The surface this antibody Fv covers is largely helical, with exposed leucines beside a lysine and an arginine, and loops bearing polar side chains around the edges. It belongs to a helix-turn-helix transcriptional regulator from Eubacteriales.

Target sequence: MFPHIRSLREDRDLTQQQLADYLHISQATYSRYENGEMNIPNLTLKRLALFYNVSIDYLLEEEEDKT

Starting Fv: VH: EVKLEESGGGLVQPGGSMKLSCATSGFTLSDYYIDWVRQSPEKGLEWVAEILDESLKYATYYAESVKGRFTISRDDSKRRVYLQMNTLRAEDTGIYYCTGHEPNQPAFLYWGQGTLVTVSA VL: DVVMTQTPLSLPVSLGNQASISCRSSQSLEEEGVDTFLHWYLQKPGQSPKLLIYKVSNRFSGVPDRFSGSGSGTDFTLKISRVEAEDLGVYFCSQGTLLPETFGSGTKLEIK

Here is the predicted structure of the unmutated complex.
């Protein structure tokens, strides 16, 4: 689960479909990326980093353990 | 003529440090992402690190085996890329190549001749 | 990490004969919205690797047309239609579709 990818989109009032269109993918595929259900391709990560003007490391930070 | 030339390799003890340098010419370095790839008989070719261009704020990425120990950096005005290697281990032994690709083409187009790093007691 | 498996590890071939090298990935390299970044390199004795084929089937500049690449999904092939003595060396496949970039273990082409 990539919480920063979700928060970046929601904070800008963007839909998953809008990101999917930017990345030239289906909304279903975008949702799987955002939820951590699929590995995000190398070039797709770089496109997201460019879109949001953030680092790839920030995009890839996962939820912390609850322990 | 595109040229990448690695230097700075040599013999070093475990726990030691070493800084590799890559001199570039014949292409516009600032347009490229630059990687270090190493080669050893045991592991073959292994990607080590990448540094992106200015548009992505020179972001860096590391293989898990080197994260926290190695630092890649670049100085586009000097046409150089560097790899600072700390806390070296025997498994870091290999030939280190400087290589690069365009942002939208993750294929290693240009390779240097490599510099040998030997980590041995 | 995506594991790249090459077969065979050693390939003896007579000059003028066809050679075929297989590369298999542990997961699909075909991803929605991006090209398939499956590449082939040749490392001649005493040299660094050199790009041969990029994005499955595209020959890099200066690569003879006797080299061809094909494949999809998880299964990729490099073919050399008429092996010449200058083709001696180790062939590596690689993938750049998923992070981190990974390489196959290599196929040593031996001229007989």

Every structure and change in binding described here comes from computation, with nothing measured in a laboratory. Binder residues are marked heavy or light, and numbering runs sequentially along each chain rather than by an antibody scheme. Each design is made from the current lead, initially the starting Fv.

What does light E32T do? The glutamate, in CDR-L1, rests against target I25 and T29 and hydrogen-bonds to target S26 and T29.

Prediction: A large loss, and the starting Fv stays the lead. The binder can no longer be placed reliably on the target. Threonine is shorter and uncharged, so it probably cannot reproduce the glutamate's hydrogen bonds.

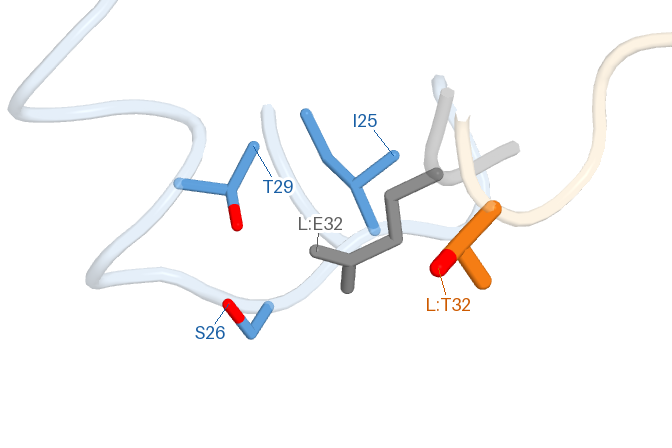
Light E32T, with the old side chain in gray, the new one in orange, and target I25, S26 and T29 in blue. Here and below, any dashes link polar atoms that lie close in one sampled model; the text follows the consensus of the predictions, so the two can differ.

How about light E31R together with light L98I? The CDR-L1 glutamate lies against target P41, while the CDR-L3 leucine only grazes target N39 through N42.

Prediction: The pair is computed to be strongly unfavorable and is dropped. No dependable binding pose emerges. Reversing a charge is the more drastic chemistry, but neither swap can be blamed separately.

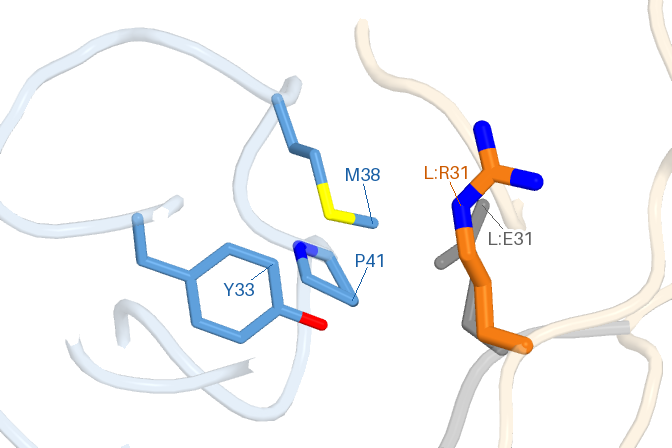
Light E31R, laid onto the earlier design's pose, near target Y33, M38 and P41.

What happens with heavy Y33D and heavy K57S? The CDR-H1 tyrosine leans on target K46, and the CDR-H2 lysine hydrogen-bonds to target N53.

Prediction: Predicted affinity is about the same, so the current lead stands. The aspartate forms a salt bridge with target K46, while the serine hardly reaches target N53. A gain and a loss may cancel, or both swaps may matter little.

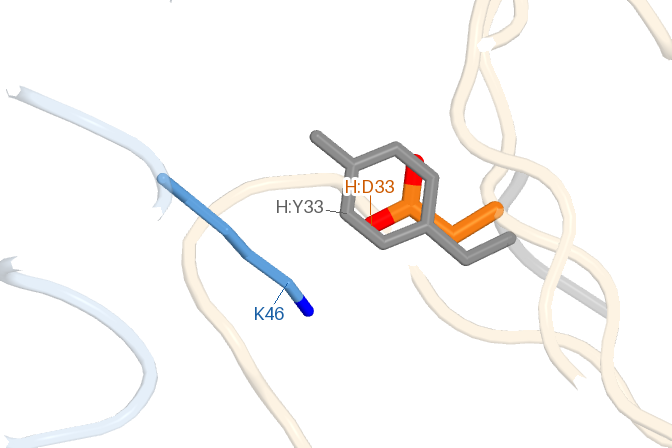
Heavy Y33D beside target K46.

What follows from heavy L56Y? This CDR-H2 leucine sits against target K46, A49 and L50.

Prediction: The modelled interface improves, and this design becomes the current lead. The tyrosine covers target K46 and L50, plausibly offering their aliphatic carbons a broader surface. Elsewhere, heavy K67 gains a salt bridge to target D57, and heavy P106 meets target L43 as light V34 leaves it, so a shift in pose may contribute.

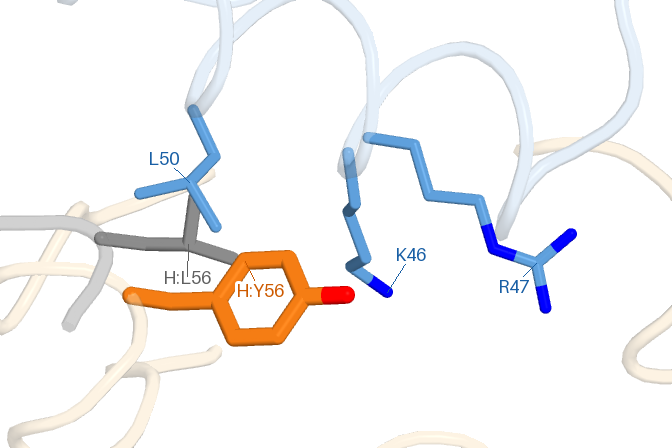
Heavy L56Y near target K46, R47 and L50, with the old binder laid onto the new pose.

What if heavy Y33W is paired with heavy E50D? Both old residues engage target K46, the tyrosine by packing and the CDR-H2 glutamate through a salt bridge.

Prediction: Predicted affinity is higher, and both swaps are carried forward. Tryptophan spans target L43 and K46, aspartate keeps the salt bridge, and heavy Y61 now touches target D57. The larger ring and shorter acid may fit well together around the lysine, though their contributions cannot be separated.

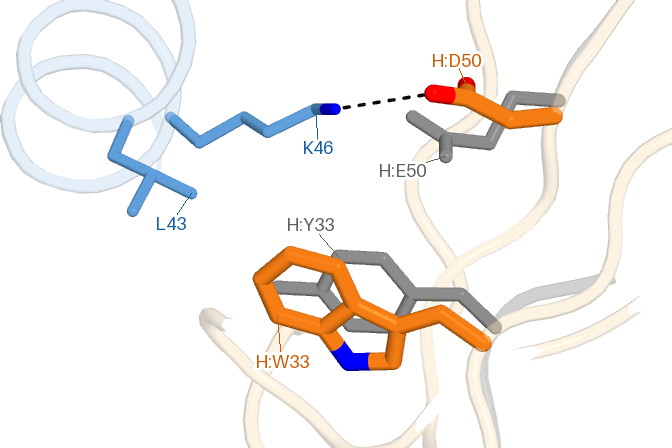
Heavy Y33W and E50D with target L43 and K46.

Where does light L98Y take us? The leucine makes only glancing contact with target N39, I40, P41 and N42.

Prediction: A predicted gain, and the swap joins the current lead. Tyrosine lies along target N39, I40 and P41, apparently filling space that leucine leaves open beside this loop. Light E31 also gains packing and a hydrogen bond with target Y33.

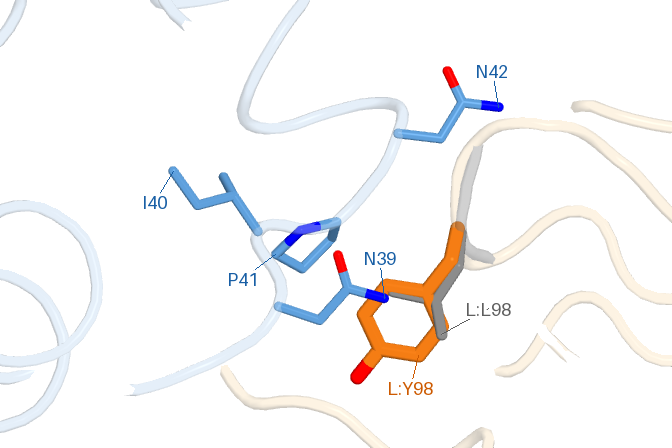
Light L98Y alongside target N39, I40, P41 and N42.

What comes of heavy S55Y plus light L99Y? The CDR-H2 serine just brushes target L50, and the CDR-L3 leucine nestles against target N42 and I56.

Prediction: The modelled interface deteriorates sharply, and neither swap is kept. Heavy Y55 reaches target L50, but light Y99 holds target N42 without I56. Heavy Y61 and K67 stop packing against target D57, with heavy Y61 now touching target K46. The added bulk may displace this edge of the interface, although this design alone cannot say which ring is responsible.

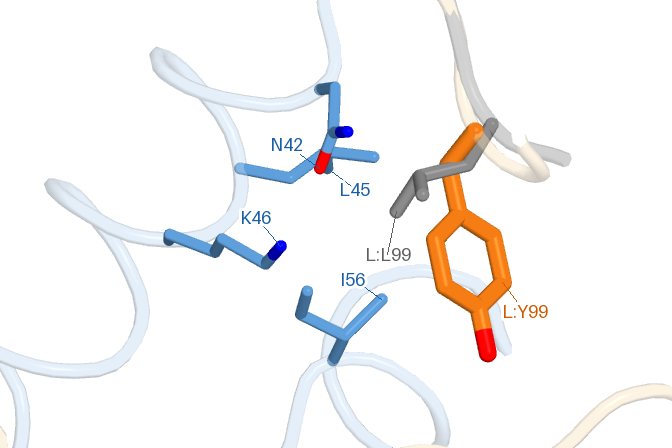
Light L99Y among target N42, L45, K46 and I56.

And light L99F on its own? It replaces the same leucine, which contacts target N42 and I56.

Prediction: Predicted affinity is much lower, so the leucine stays. Phenylalanine keeps target N42 but loses I56, the heavy-chain packing on target D57 disappears, and light G96 loses its backbone hydrogen bond to target N42. An aromatic ring seems to fit poorly here, with or without a hydroxyl.

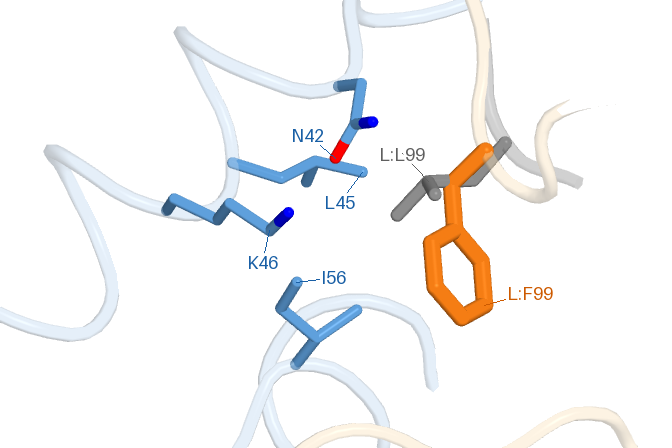
Light L99F among target N42, L45, K46 and I56.

What would you expect from heavy L52K? This CDR-H2 leucine lies against target K46.

Prediction: The swap is computed to be highly unfavorable and is set aside. The complex has no trustworthy pose. A likely cause is the positive charge placed next to the target's own lysine.

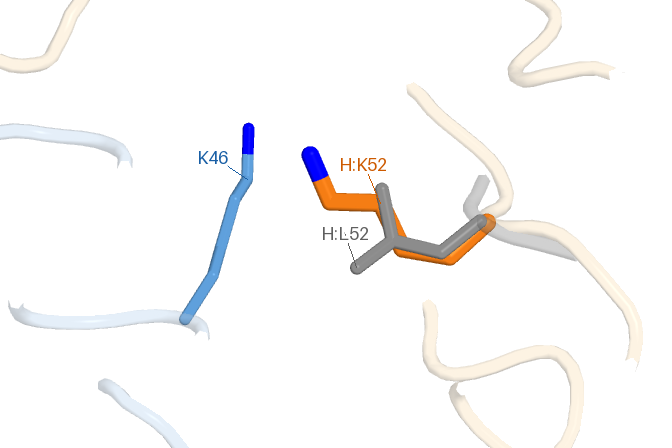
Heavy L52K, laid onto the earlier design's pose, beside target K46.

How does heavy L52N fare? The leucine against target K46 now gives way to a neutral amide.

Prediction: The modelled interface is rated essentially unchanged, and the current lead remains. Asparagine scarcely touches target K46. The leucine's packing therefore looks dispensable, which suggests that lysine's trouble here is its charge or length.

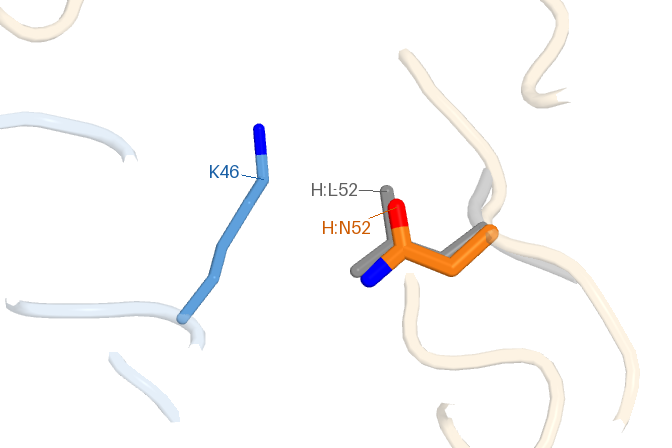
Heavy L52N beside target K46.

What is the effect of heavy P106S? In the current lead, this CDR-H3 proline rests on target L43.

Prediction: A predicted loss, and proline is retained. Serine makes no consistent contact with the target. New hydrogen bonds, from the light G33 backbone to target R47 and from light E101 to target N42, apparently do not make up for proline's nonpolar contact or its stiffening of the loop.

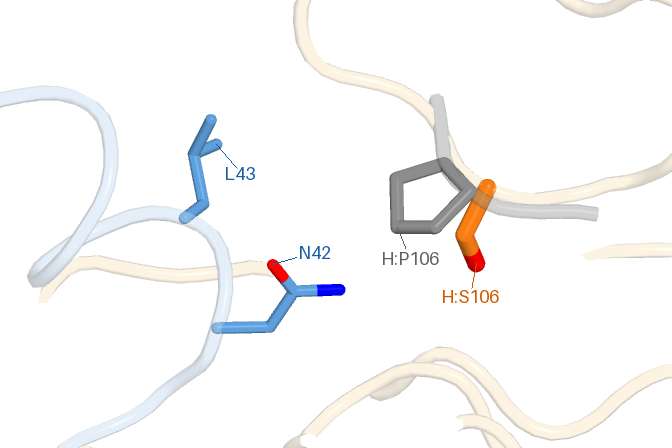
Heavy P106S near target N42 and L43.

What about heavy S55T with light T97V? The serine skims target L50, while the CDR-L3 threonine shares a backbone-to-backbone hydrogen bond with target N42.

Prediction: The pair is computed to be roughly neutral and is not adopted. Heavy T55 still only skims target L50, and light V97 preserves the hydrogen bond, presumably because a main-chain bond tolerates a side chain of similar shape.

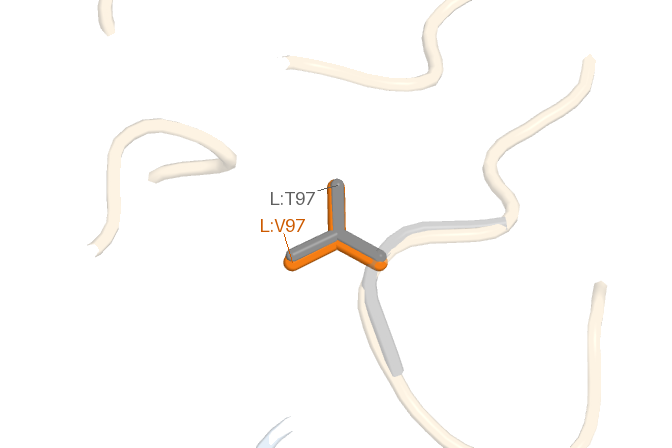
Light T97V, with no target residue near enough to be drawn.

How does light E32Y compare with the current lead? The glutamate touches target I25 and T29 and hydrogen-bonds to target T29 and the backbone of S26.

Prediction: Predicted affinity is lower, and the glutamate stays. Tyrosine retains contact with target I25 but makes none of those hydrogen bonds. Taken with the threonine result, this suggests that the site favors a carboxylate with glutamate's reach.

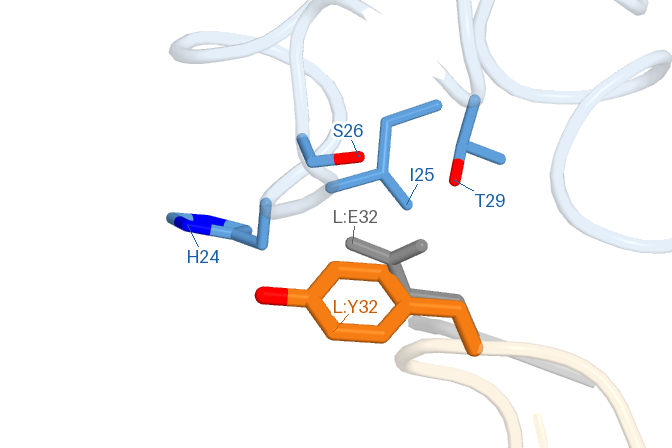
Light E32Y near target H24, I25, S26 and T29.

What if heavy P106Y is combined with light Y98L? The proline contacts target L43, and the light-chain tyrosine covers target N39, I40 and P41.

Prediction: A large predicted loss leaves the current lead in place. Heavy Y106 packs and hydrogen-bonds with target N42 and K46, while heavy N104 and light V34 pick up target L43. However, light L98 hardly meets the loop, light E31 loses target Y33, and heavy K67 no longer packs against target D57. Undoing the earlier light L98Y gain probably costs something, but the share due to heavy P106Y is unknown.

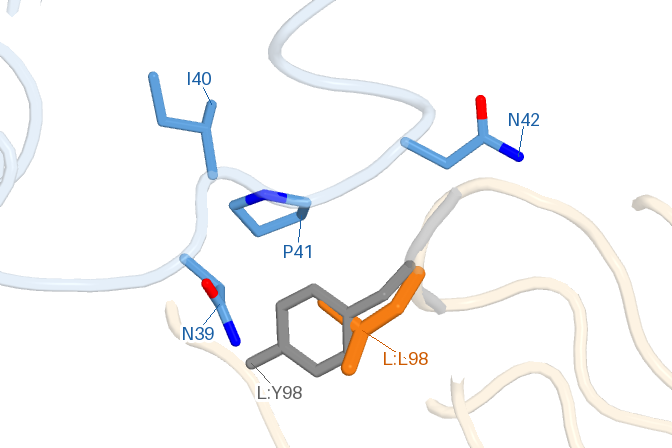
Light Y98L alongside target N39, I40, P41 and N42.

What does light L99A bring? The leucine against target N42 and I56 is trimmed to a methyl group.

Prediction: The modelled interface deteriorates, and the swap is discarded. Alanine touches target N42 but misses I56. The packing on target D57 and the light G96 hydrogen bond to target N42 also go. Since smaller and larger side chains both lose, leucine's particular size and shape seem to suit this spot.

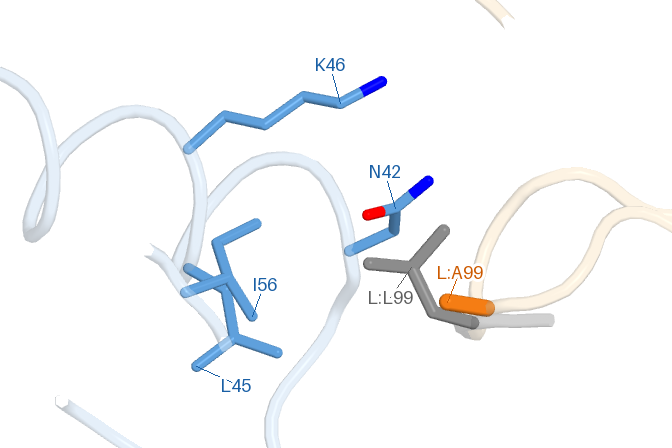
Light L99A among target N42, L45, K46 and I56.

The best design overall carries heavy Y33W, E50D and L56Y with light L98Y. Its predicted affinity is far higher than that of the starting Fv, and its interface is modelled with confidence.

Final Fv: VH: EVKLEESGGGLVQPGGSMKLSCATSGFTLSDYWIDWVRQSPEKGLEWVADILDESYKYATYYAESVKGRFTISRDDSKRRVYLQMNTLRAEDTGIYYCTGHEPNQPAFLYWGQGTLVTVSA VL: DVVMTQTPLSLPVSLGNQASISCRSSQSLEEEGVDTFLHWYLQKPGQSPKLLIYKVSNRFSGVPDRFSGSGSGTDFTLKISRVEAEDLGVYFCSQGTYLPETFGSGTKLEIK

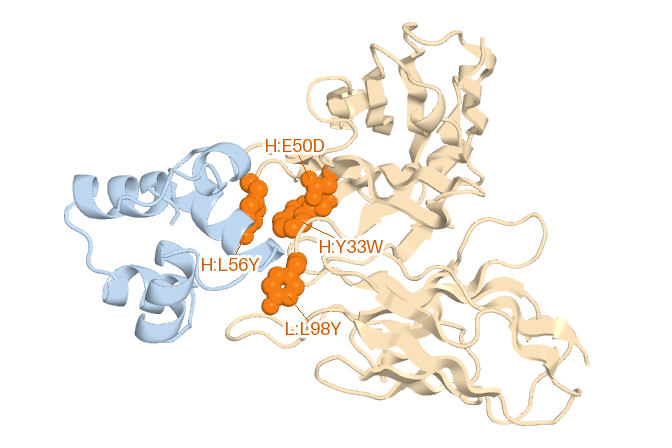
The whole final complex, with the target in pale blue, the binder in pale orange, and the side chains that differ from the start as orange spheres.

So what does this target want from a binder? Around target L43, K46 and L50, the predictions favor aromatic cover beside an acid: tyrosine at heavy 56, and tryptophan at heavy 33 together with aspartate at heavy 50, which pairs with the lysine. Proline at heavy 106 adds contact with target L43, while framework residues heavy Y61 and K67 hold the edge at target D57.

On the light chain, they favor glutamate at 32 for hydrogen bonds to target S26 and T29, tyrosine at 98 along target N39 to P41, and leucine at 99 against target N42 and I56. The backbones of light G96 and T97 also bond to target N42.

The predictions tolerate asparagine at heavy 52, and threonine at heavy 55 combined with valine at light 97. They argue against lysine at heavy 52, serine at heavy 106, threonine or tyrosine at light 32, and either an aromatic ring or alanine at light 99.